The target is a protein from Rhodobacterales annotated as NADH dehydrogenase subunit E, or possibly one domain of it. Its site is largely helical, with short stretches of strand and loop, and mixes nonpolar side chains with charged ones.

Target sequence: MRLRFLLPLILMASSGSVAAQGALERDPIVRAGFYAIGLADEVRRNCPQISPRLVRAYSYLKSLESYARNAGYSEAEIQALTKNKDAKNALRAEIRADLASRGATPGNASGYCAVGRQEIARGTEAGKLLQEN

Starting binder, a 63-residue minibinder: MSVEELIEKYEKGGSLLYLKRDFFGFTEEELKIILKAMEKSGNPKYKNRIEDLKAFLEAIKKE

Here is the predicted structure of the unmutated complex.
Amino acid sequence: MRLRFLLPLILMASSGSVAAQGALERDPIVRAGFYAIGLADEVRRNCPQISPRLVRAYSYLKSLESYARNAGYSEAEIQALTKNKDAKNALRAEIRADLASRGATPGNASGYCAVGRQEIARGTEAGKLLQEN
Amino acid sequence: MSVEELIEKYEKGGSLLYLKRDFFGFTEEELKIILKAMEKSGNPKYKNRIEDLKAFLEAIKKE
């Protein structure tokens, strides 16, 4: 008996690209992007003198989705990210702790405005999503 | 709901994370009403918001 039937088909089954993926919400690029958007979101809600750049935020979200597709995440995984309330709440809590450490606390609009101006002046990803009025 | 209350809901509500799925957490009709309210107010503080919301409403039509 010769074992000739086992050789060539096995090599194509090892698609290691899938094994390199962690949860999309923990991907460093996606997490940094959502952090920037979430920080901008907190600033614009709490500072009347700062408003969002909605087209830029829309384009940035699309770029994060394109990144995720190119990294091998499925449409189902990308859609599930936007519905993951626990991940969003955890990220929002981190953003609010950062804001509080920078003097932006609930009811203190001037603190949020100062953070927003810093982000805009420094040209951070969050600052690129904001405009002073 | 008054015009002022609707504008405040827009200013303090919604989510930038919802831009693609839920139009900033509002319906397209709500956003058009908010745009008209800001335009009719005549308040110069809304100038950038008006321009940005117009551009956003155009951008979502192409998707």
């Amino acid at each position: 008996m010769r074992l000739r039937f086992l050789l060539p088909l096995i090599l194509m089954a090892s698609s290691g690209s899938v094994a390199a993926q962690g949860a999309l919400e923990r991907d460093p690029i996606v997490r940094a992007g959502f952090y920037a958007i979430g920080l901008a979101d907190e600033v614009r809600r709490n500072c009347p003198q700062i408003s969002p750049r909605l087209v830029r935020a829309y384009s940035y979200l699309k770029s994060l989705e394109s990144y995720a597709r190119n990294a091998g995440y499925s449409e189902a995984e990308i859609q599930a990210l936007t519905k993951n309330k626990d991940a969003k709440n955890a990220l929002r809590a981190e953003i609010r702790a950062d804001l509080a450490s920078r003097g932006a606390t609930p009811g203190n609009a001037s603190g949020y405005c100062a953070v927003g101006r810093q982000e805009i002046a420094r040209g951070t990803e969050a600052g690129k999503l904001l405009q002073e009025n | 709901m008054s015009v002022e209350e609707l504008i405040e809901k827009y200013e303090k509500g919604g989510s930038l994370l919802y831009l693609k799925r839920d139009f900033f957490g509002f319906t397209e009709e709500e956003l058009k009403i908010i745009l008209k309210a800001m335009e009719k107010s005549g308040n110069p503080k809304y100038k950038n918001r008006i321009e940005d919301l117009k551009a956003f409403l155009e951008a979502i039509k192409k998707e």

All structures and binding effects described here are computed, and none has been measured. The binder meets the target through the end of its first helix, the long loop that follows, and its third helix. Each round mutates the best design so far, called the template, and is compared with it.

Round 1 combines K12D in the first helix with R49G in the third, and predicted affinity falls sharply. In the template, the binder's Lys12 only grazes target Arg44 and Arg45, while its Arg49 donates a hydrogen bond to the backbone of target Pro48 and rests against Ser51. The variant cannot be placed reliably on the target. Glycine gives up that side-chain bond and tends to weaken helices, but the paired mutations cannot be judged separately.

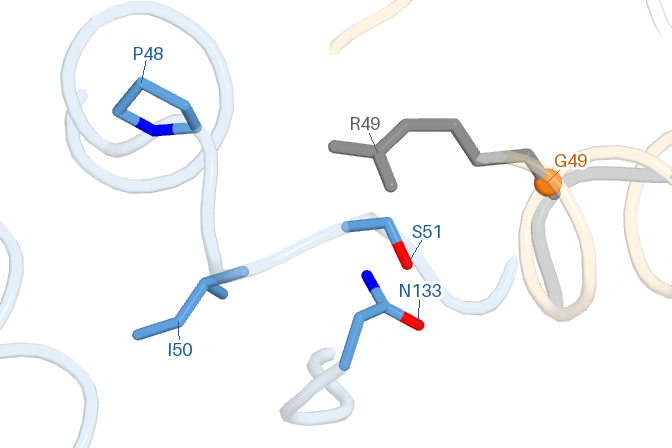
R49G near target Pro48, Ser51 and Asn133, with the variant laid onto the earlier pose, the old side chain in gray, the new in orange and target residues in blue. The close-ups each come from a single predicted structure, whose polar contacts are dashed; the discussion ignores those that don't recur across predictions.

Round 2 pairs K12Y with the loop mutation L19Y, and the variant scores below the template. Tyr12 lies against target Arg45. Tyr19 trades leucine's contacts with target Ala57 and Tyr58 for contact and a hydrogen bond with Glu65, while the binder's Lys20 stops packing against Tyr58 and Glu65. The new contacts may not repay those displaced, though either tyrosine could be responsible. Neither is kept.

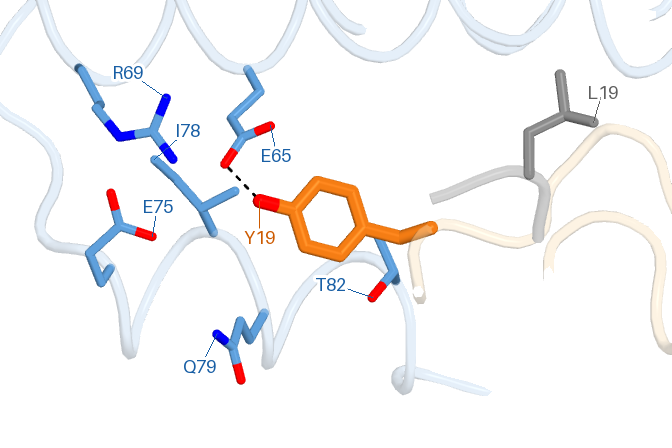
L19Y near target Glu65, Gln79 and Thr82, with the old binder laid onto the new pose.

Round 3 makes L17D in the loop, a large predicted loss. The binder's Leu17 sits against Phe34 and Ile37, a hydrophobic patch on a target helix. With aspartate, the calculation finds no dependable binding arrangement. A short, charged side chain would cover this patch poorly and would be costly to withdraw from water.

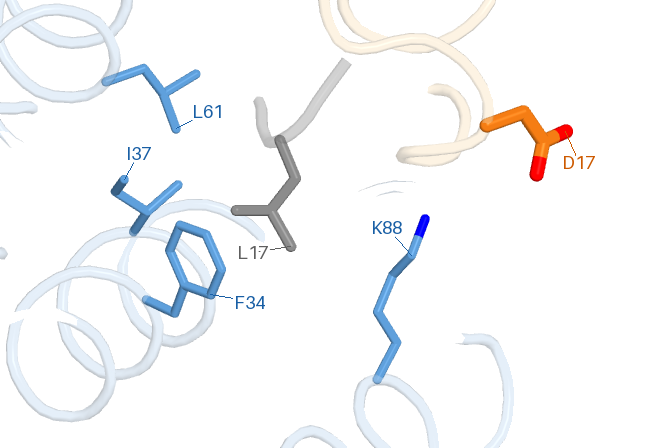
L17D near target Phe34, Ile37 and Leu61, with the variant laid onto the earlier pose.

In round 4, S15F in the loop and A55E in the third helix are strongly favored by the calculation. Ser15 made only glancing contact with the target. Phe15 lies against target Arg44 and Leu54, and its backbone hydrogen-bonds to Asp41. Glu55 reaches target Val55, which alanine hardly met. Nearby, backbone bonding to target Arg45 shifts from the binder's Gly14 to Lys12, and Tyr18 loses its bond to target Lys88. An aromatic ring suits both a leucine and the flat face of an arginine, which offers a plausible explanation, but the credit belongs to the pair. Both mutations enter the template.

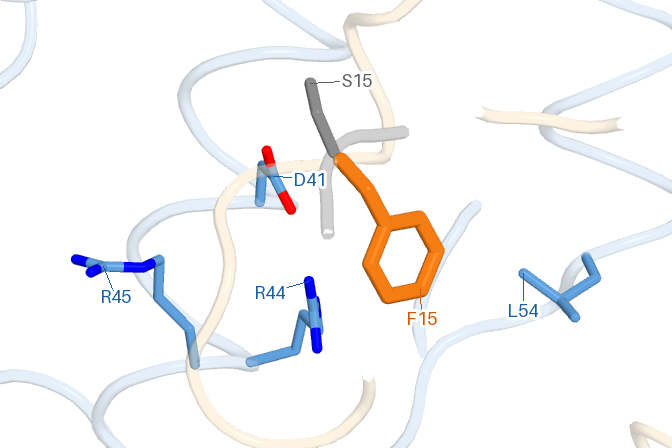
S15F among target Asp41, Arg44, Arg45 and Leu54.

Round 5 tests L17H, and predicted affinity decreases steeply. Leucine's contacts with target Phe34 and Ile37 give way to a complex whose geometry is uncertain. Histidine is closer to leucine in bulk than aspartate is, but its flat, polar ring probably matches this oily surface poorly.

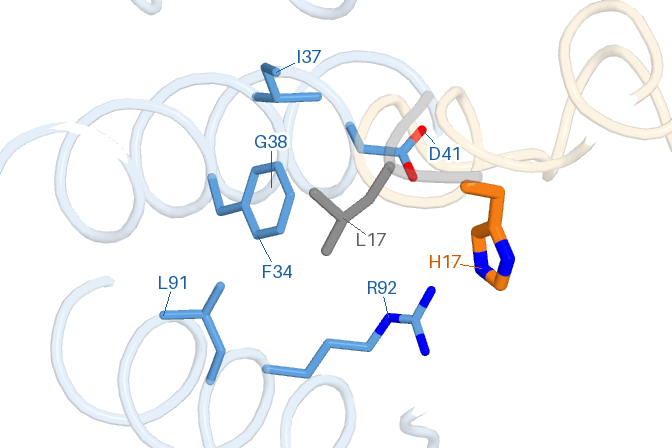
L17H near target Phe34, Ile37, Gly38 and Asp41, with the variant laid onto the earlier pose.

Round 6 brings together F15K and the third-helix mutation L53M, and the result scores far below the template. The binder's Phe15 was resting on target Arg44 and Leu54, whereas its Leu53 merely brushed Leu54. No reliable complex emerges. Lysine would replace the ring with a positive charge beside target Arg44 and Arg45, a likely source of repulsion, although Met53 may also contribute.

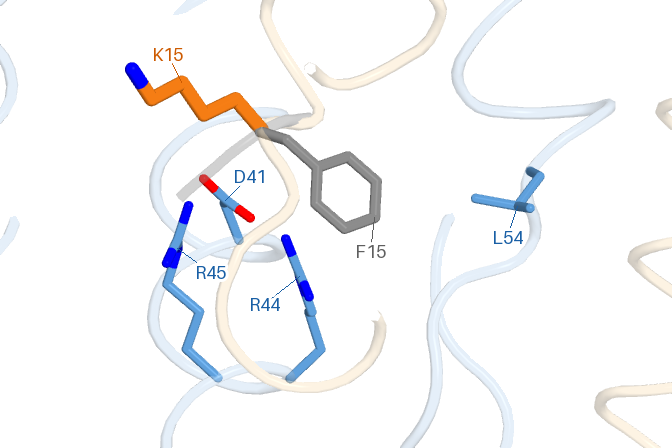
F15K among target Asp41, Arg44, Arg45 and Leu54.

The loop mutation F24L, in round 7, is strongly disfavored by the calculation. The binder's Phe24 spans target Leu54, Ala57, Tyr58 and Leu61, but leucine reaches only Leu54. The binder's Phe15 and Leu17 also lose their contacts with target Leu54 and Ile37, respectively. Hydrophobicity alone seems insufficient here: the breadth of the ring probably fills the surface and supports the rest of the loop.

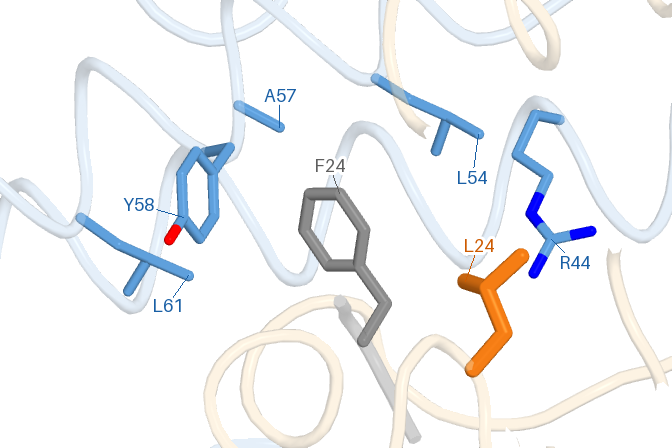
F24L beside target Leu54, Ala57, Tyr58 and Leu61.

With N48A in the third helix, round 8 yields a predicted gain. The binder's Asn48 touched target Gln131 and Asn133 and hydrogen-bonded to the backbone of Glu132. Alanine retains only the Asn133 contact, but the neighboring Arg49 now forms a hydrogen bond to that residue. The smaller side chain may make room for this bond, and alanine also suits a helix better than asparagine does. Ala48 is carried forward.

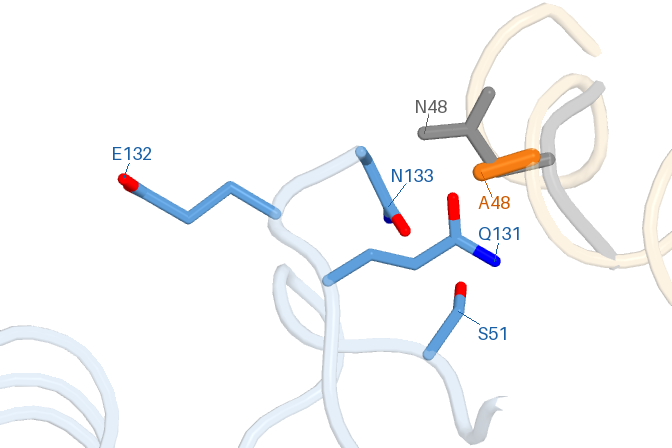
N48A near target Ser51, Gln131, Glu132 and Asn133.

Round 9 introduces E55F, and predicted affinity drops a long way. The binder's Glu55 lay against target Val55, and with phenylalanine the binder has no well-defined position on the target. A nonpolar ring might seem a natural partner for valine, and the contacts do not explain the loss.

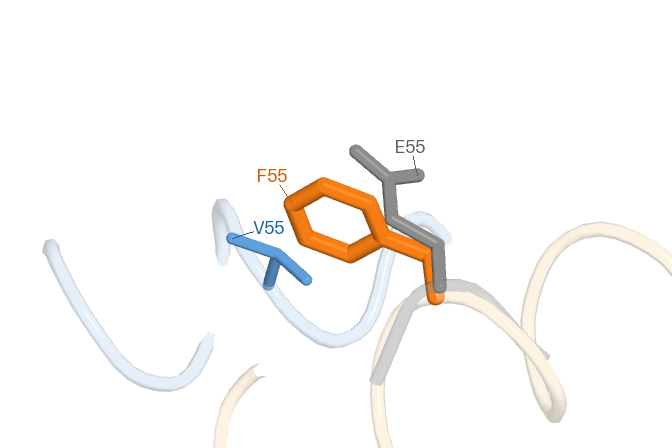
E55F beside target Val55, with the variant laid onto the earlier pose.

Round 10 places G14P near the start of the loop, and predicted affinity rises. Glycine had little contact with the target, whereas the proline ring rests against Arg45. The binder's Phe15 gains contact with target Pro52, Tyr10 with Leu54, and Tyr18 with Thr82, although the backbone bonds from Glu11 to target Arg44 and from Leu16 to Asp41 disappear. Proline restricts the backbone and may hold the loop in a shape suited to the site. It joins the template.

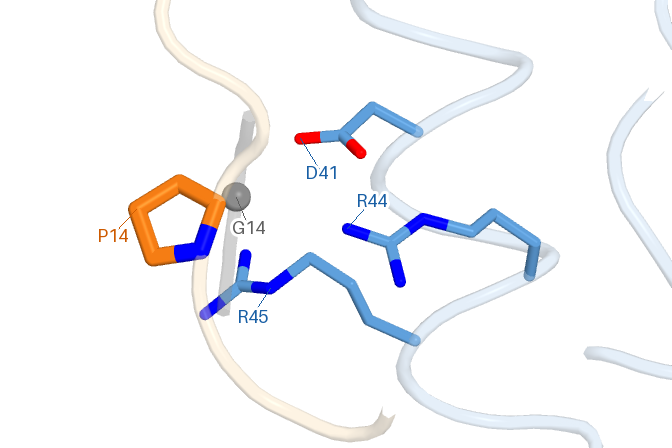
G14P beside target Asp41, Arg44 and Arg45.

Round 11 couples P14N with L53Y, for a large predicted loss. In the template, the binder's Pro14 leans on target Arg45 and its Leu53 scarcely reaches target Leu54. The variant's placement is unreliable. Asparagine would release the loop's constraint, and tyrosine might crowd the third helix, but their effects cannot be separated.

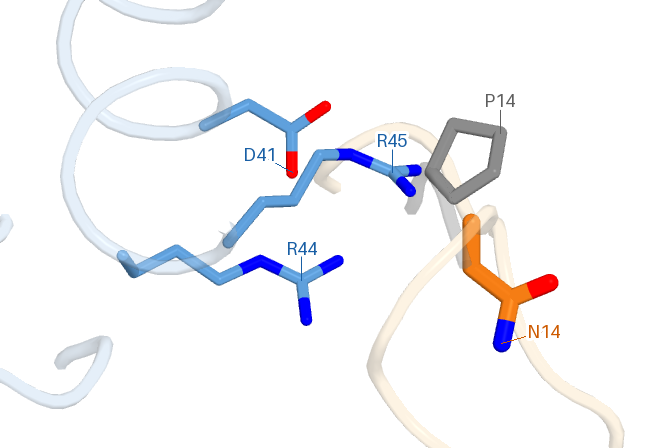
P14N beside target Asp41, Arg44 and Arg45.

In round 12, L17M scores well below the template, by a wide margin. Methionine still meets target Phe34 and Ile37, but exchanges leucine's contact with Leu61 for one with Gly38. The loop adjusts: Leu16 regains its bond to target Asp41, while Phe15 leaves target Pro52 and Tyr18 leaves Thr82. Taken with the aspartate and histidine results, this suggests that position 17 needs leucine's branched shape as well as its nonpolar character.

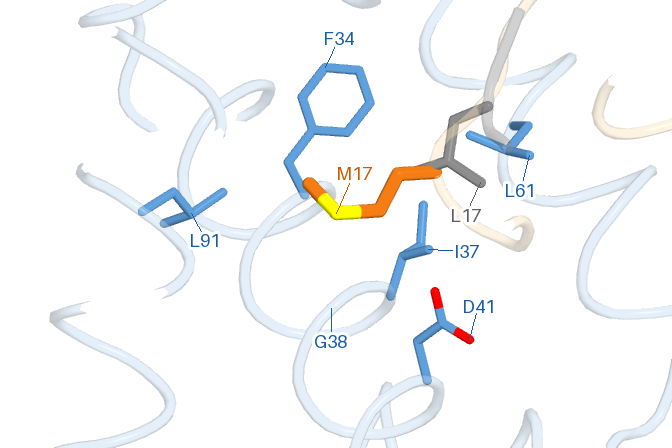
L17M among target Phe34, Ile37, Gly38 and Leu61.

Round 13 makes F23S and F24L together, and the calculation heavily disfavors them. The binder's Phe23 lay against target Tyr58, and Phe24 against Leu54, Ala57 and Tyr58. Neither replacement keeps a consistent contact with the target, so this hydrophobic face presumably loses much of its cover. Since F24L alone already caused a large predicted loss, the separate cost of F23S is unknown.

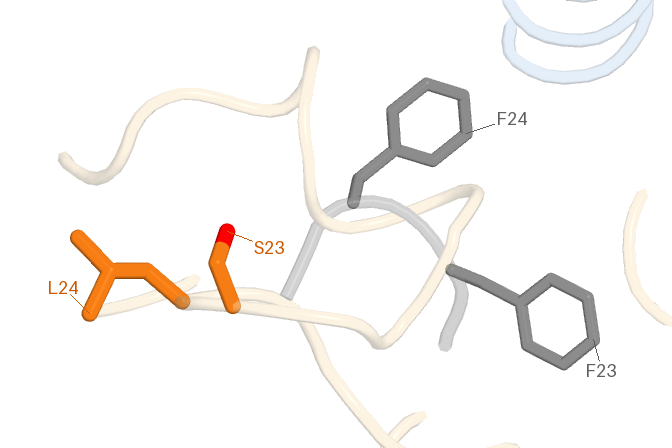
F24L and F23S, with the old binder laid onto the new pose and no target residue close enough to be drawn.

Round 14 tries K20N in the loop, leaving predicted affinity essentially unchanged. The binder's Lys20, which formed a salt bridge with target Glu65 in the starting design, lies against Gln79 in the current template. Asparagine hydrogen-bonds to that same glutamine. One polar contact seems about as useful as another here, and the template retains lysine.

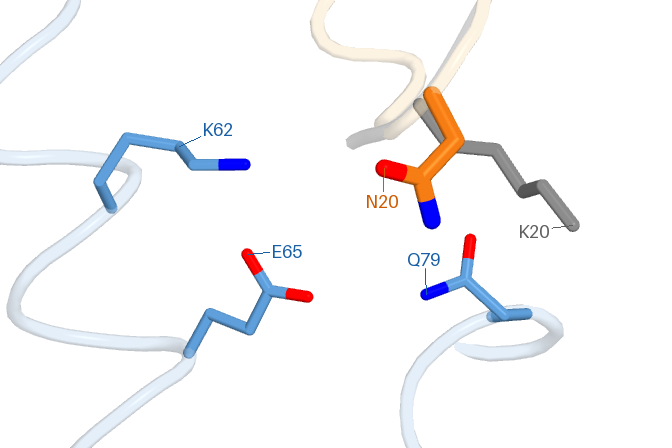
K20N near target Lys62, Glu65 and Gln79.

In round 15, L19I scores about level with the template. The binder's Leu19 touches target Leu61, while isoleucine lies against Lys62 and Glu65, probably along their hydrocarbon portions. This position appears to accept either branched shape. With no predicted advantage for isoleucine, leucine stays.

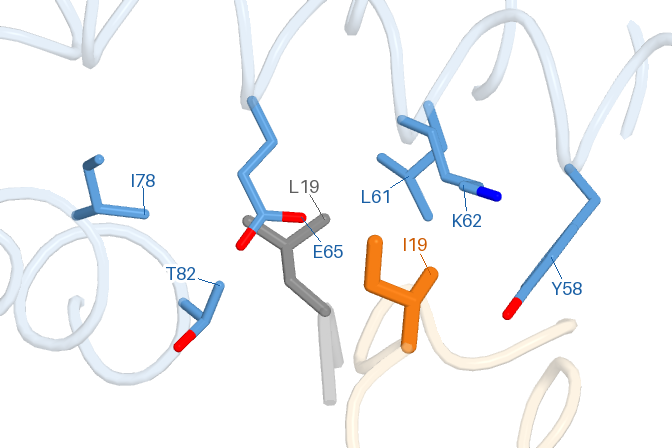
L19I among target Tyr58, Leu61, Lys62 and Glu65.

Round 16 makes R49L, and predicted affinity decreases greatly. The binder's Arg49 hydrogen-bonds to the backbone of target Pro48 and to Ser51 and Asn133. Leucine's side chain can form none of these bonds, and the model no longer settles on a trustworthy complex. Leucine is comfortable in a helix, so this result and round 1 together point toward arginine's long reach and polar tip as the missing features.

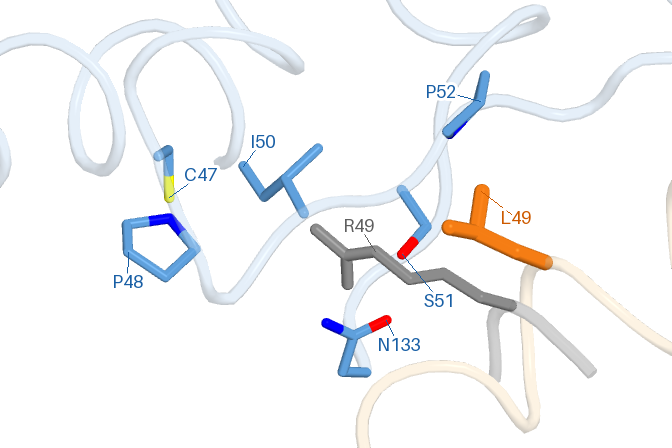
R49L near target Pro48, Ser51 and Asn133.

Round 17 combines E11Y in the first helix with A48N, and predicted affinity falls markedly. The binder's Glu11 only skirts target Arg44 and Arg45, and its Ala48 touches Asn133. How the variant would sit on the target is unresolved. Restoring Asn48 undoes the mutation favored in round 8, but earlier templates formed modelled complexes with that asparagine. Tyr11 may therefore contribute, perhaps by removing a negative charge near the arginines.

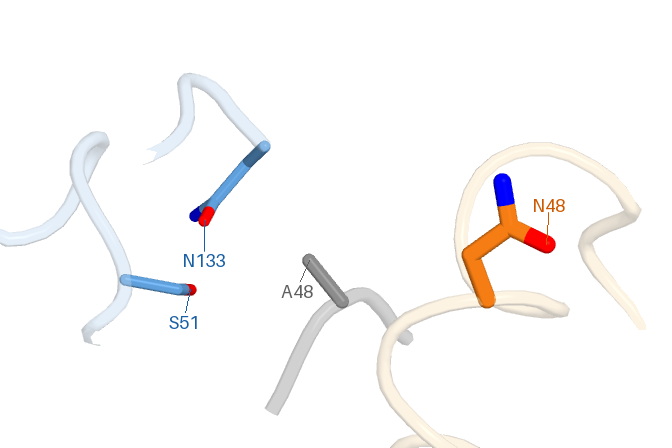
A48N near target Ser51 and Asn133, with the variant laid onto the earlier pose.

The best design overall is the template from round 10, which carries G14P, S15F, N48A and A55E. Its predicted affinity is far above that of the starting binder, and its interface is modelled with confidence.

Final binder sequence: MSVEELIEKYEKGPFLLYLKRDFFGFTEEELKIILKAMEKSGNPKYKARIEDLKEFLEAIKKE

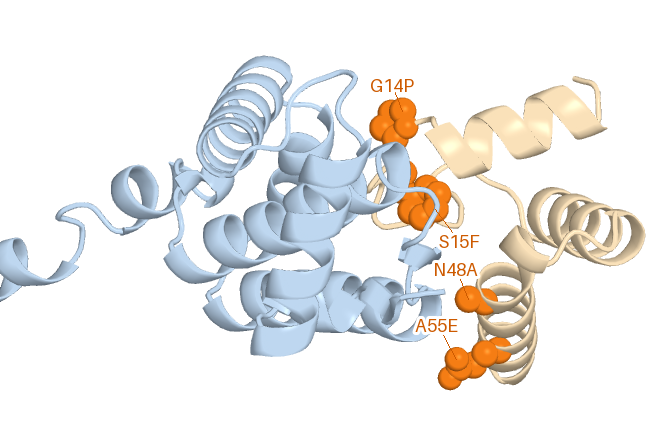
The final complex, with the target in pale blue, the binder in pale orange and the side chains that differ from the start as orange spheres.

Against this target, the predictions favor a loop that presents closely fitted hydrophobic side chains. Binder position 17 prefers leucine against target Phe34, Ile37 and Leu61, and position 24 prefers a broad aromatic ring over Leu54, Ala57 and Tyr58. Proline is favored at position 14, beside target Arg45. Phenylalanine at 15, against target Arg44, Pro52 and Leu54, is favored in combination with glutamate at 55. On the third helix, the calculation prefers arginine at 49 to bond with target Pro48, Ser51 and Asn133, and a small alanine next to it at 48. The binder's Phe23, Asp52 and Phe56 also line the target's helical face, though none was tested alone.

Positions 19 and 20 allow some latitude, accepting isoleucine and asparagine, respectively. The predictions argue against charged, polar or unbranched replacements for Leu17, a smaller side chain at 24, loss of the hydrogen-bonding arginine at 49, and phenylalanine at 55. On the weaker evidence of paired mutations, they also discourage a positive charge at 15 and bulkier or longer replacements for Leu53.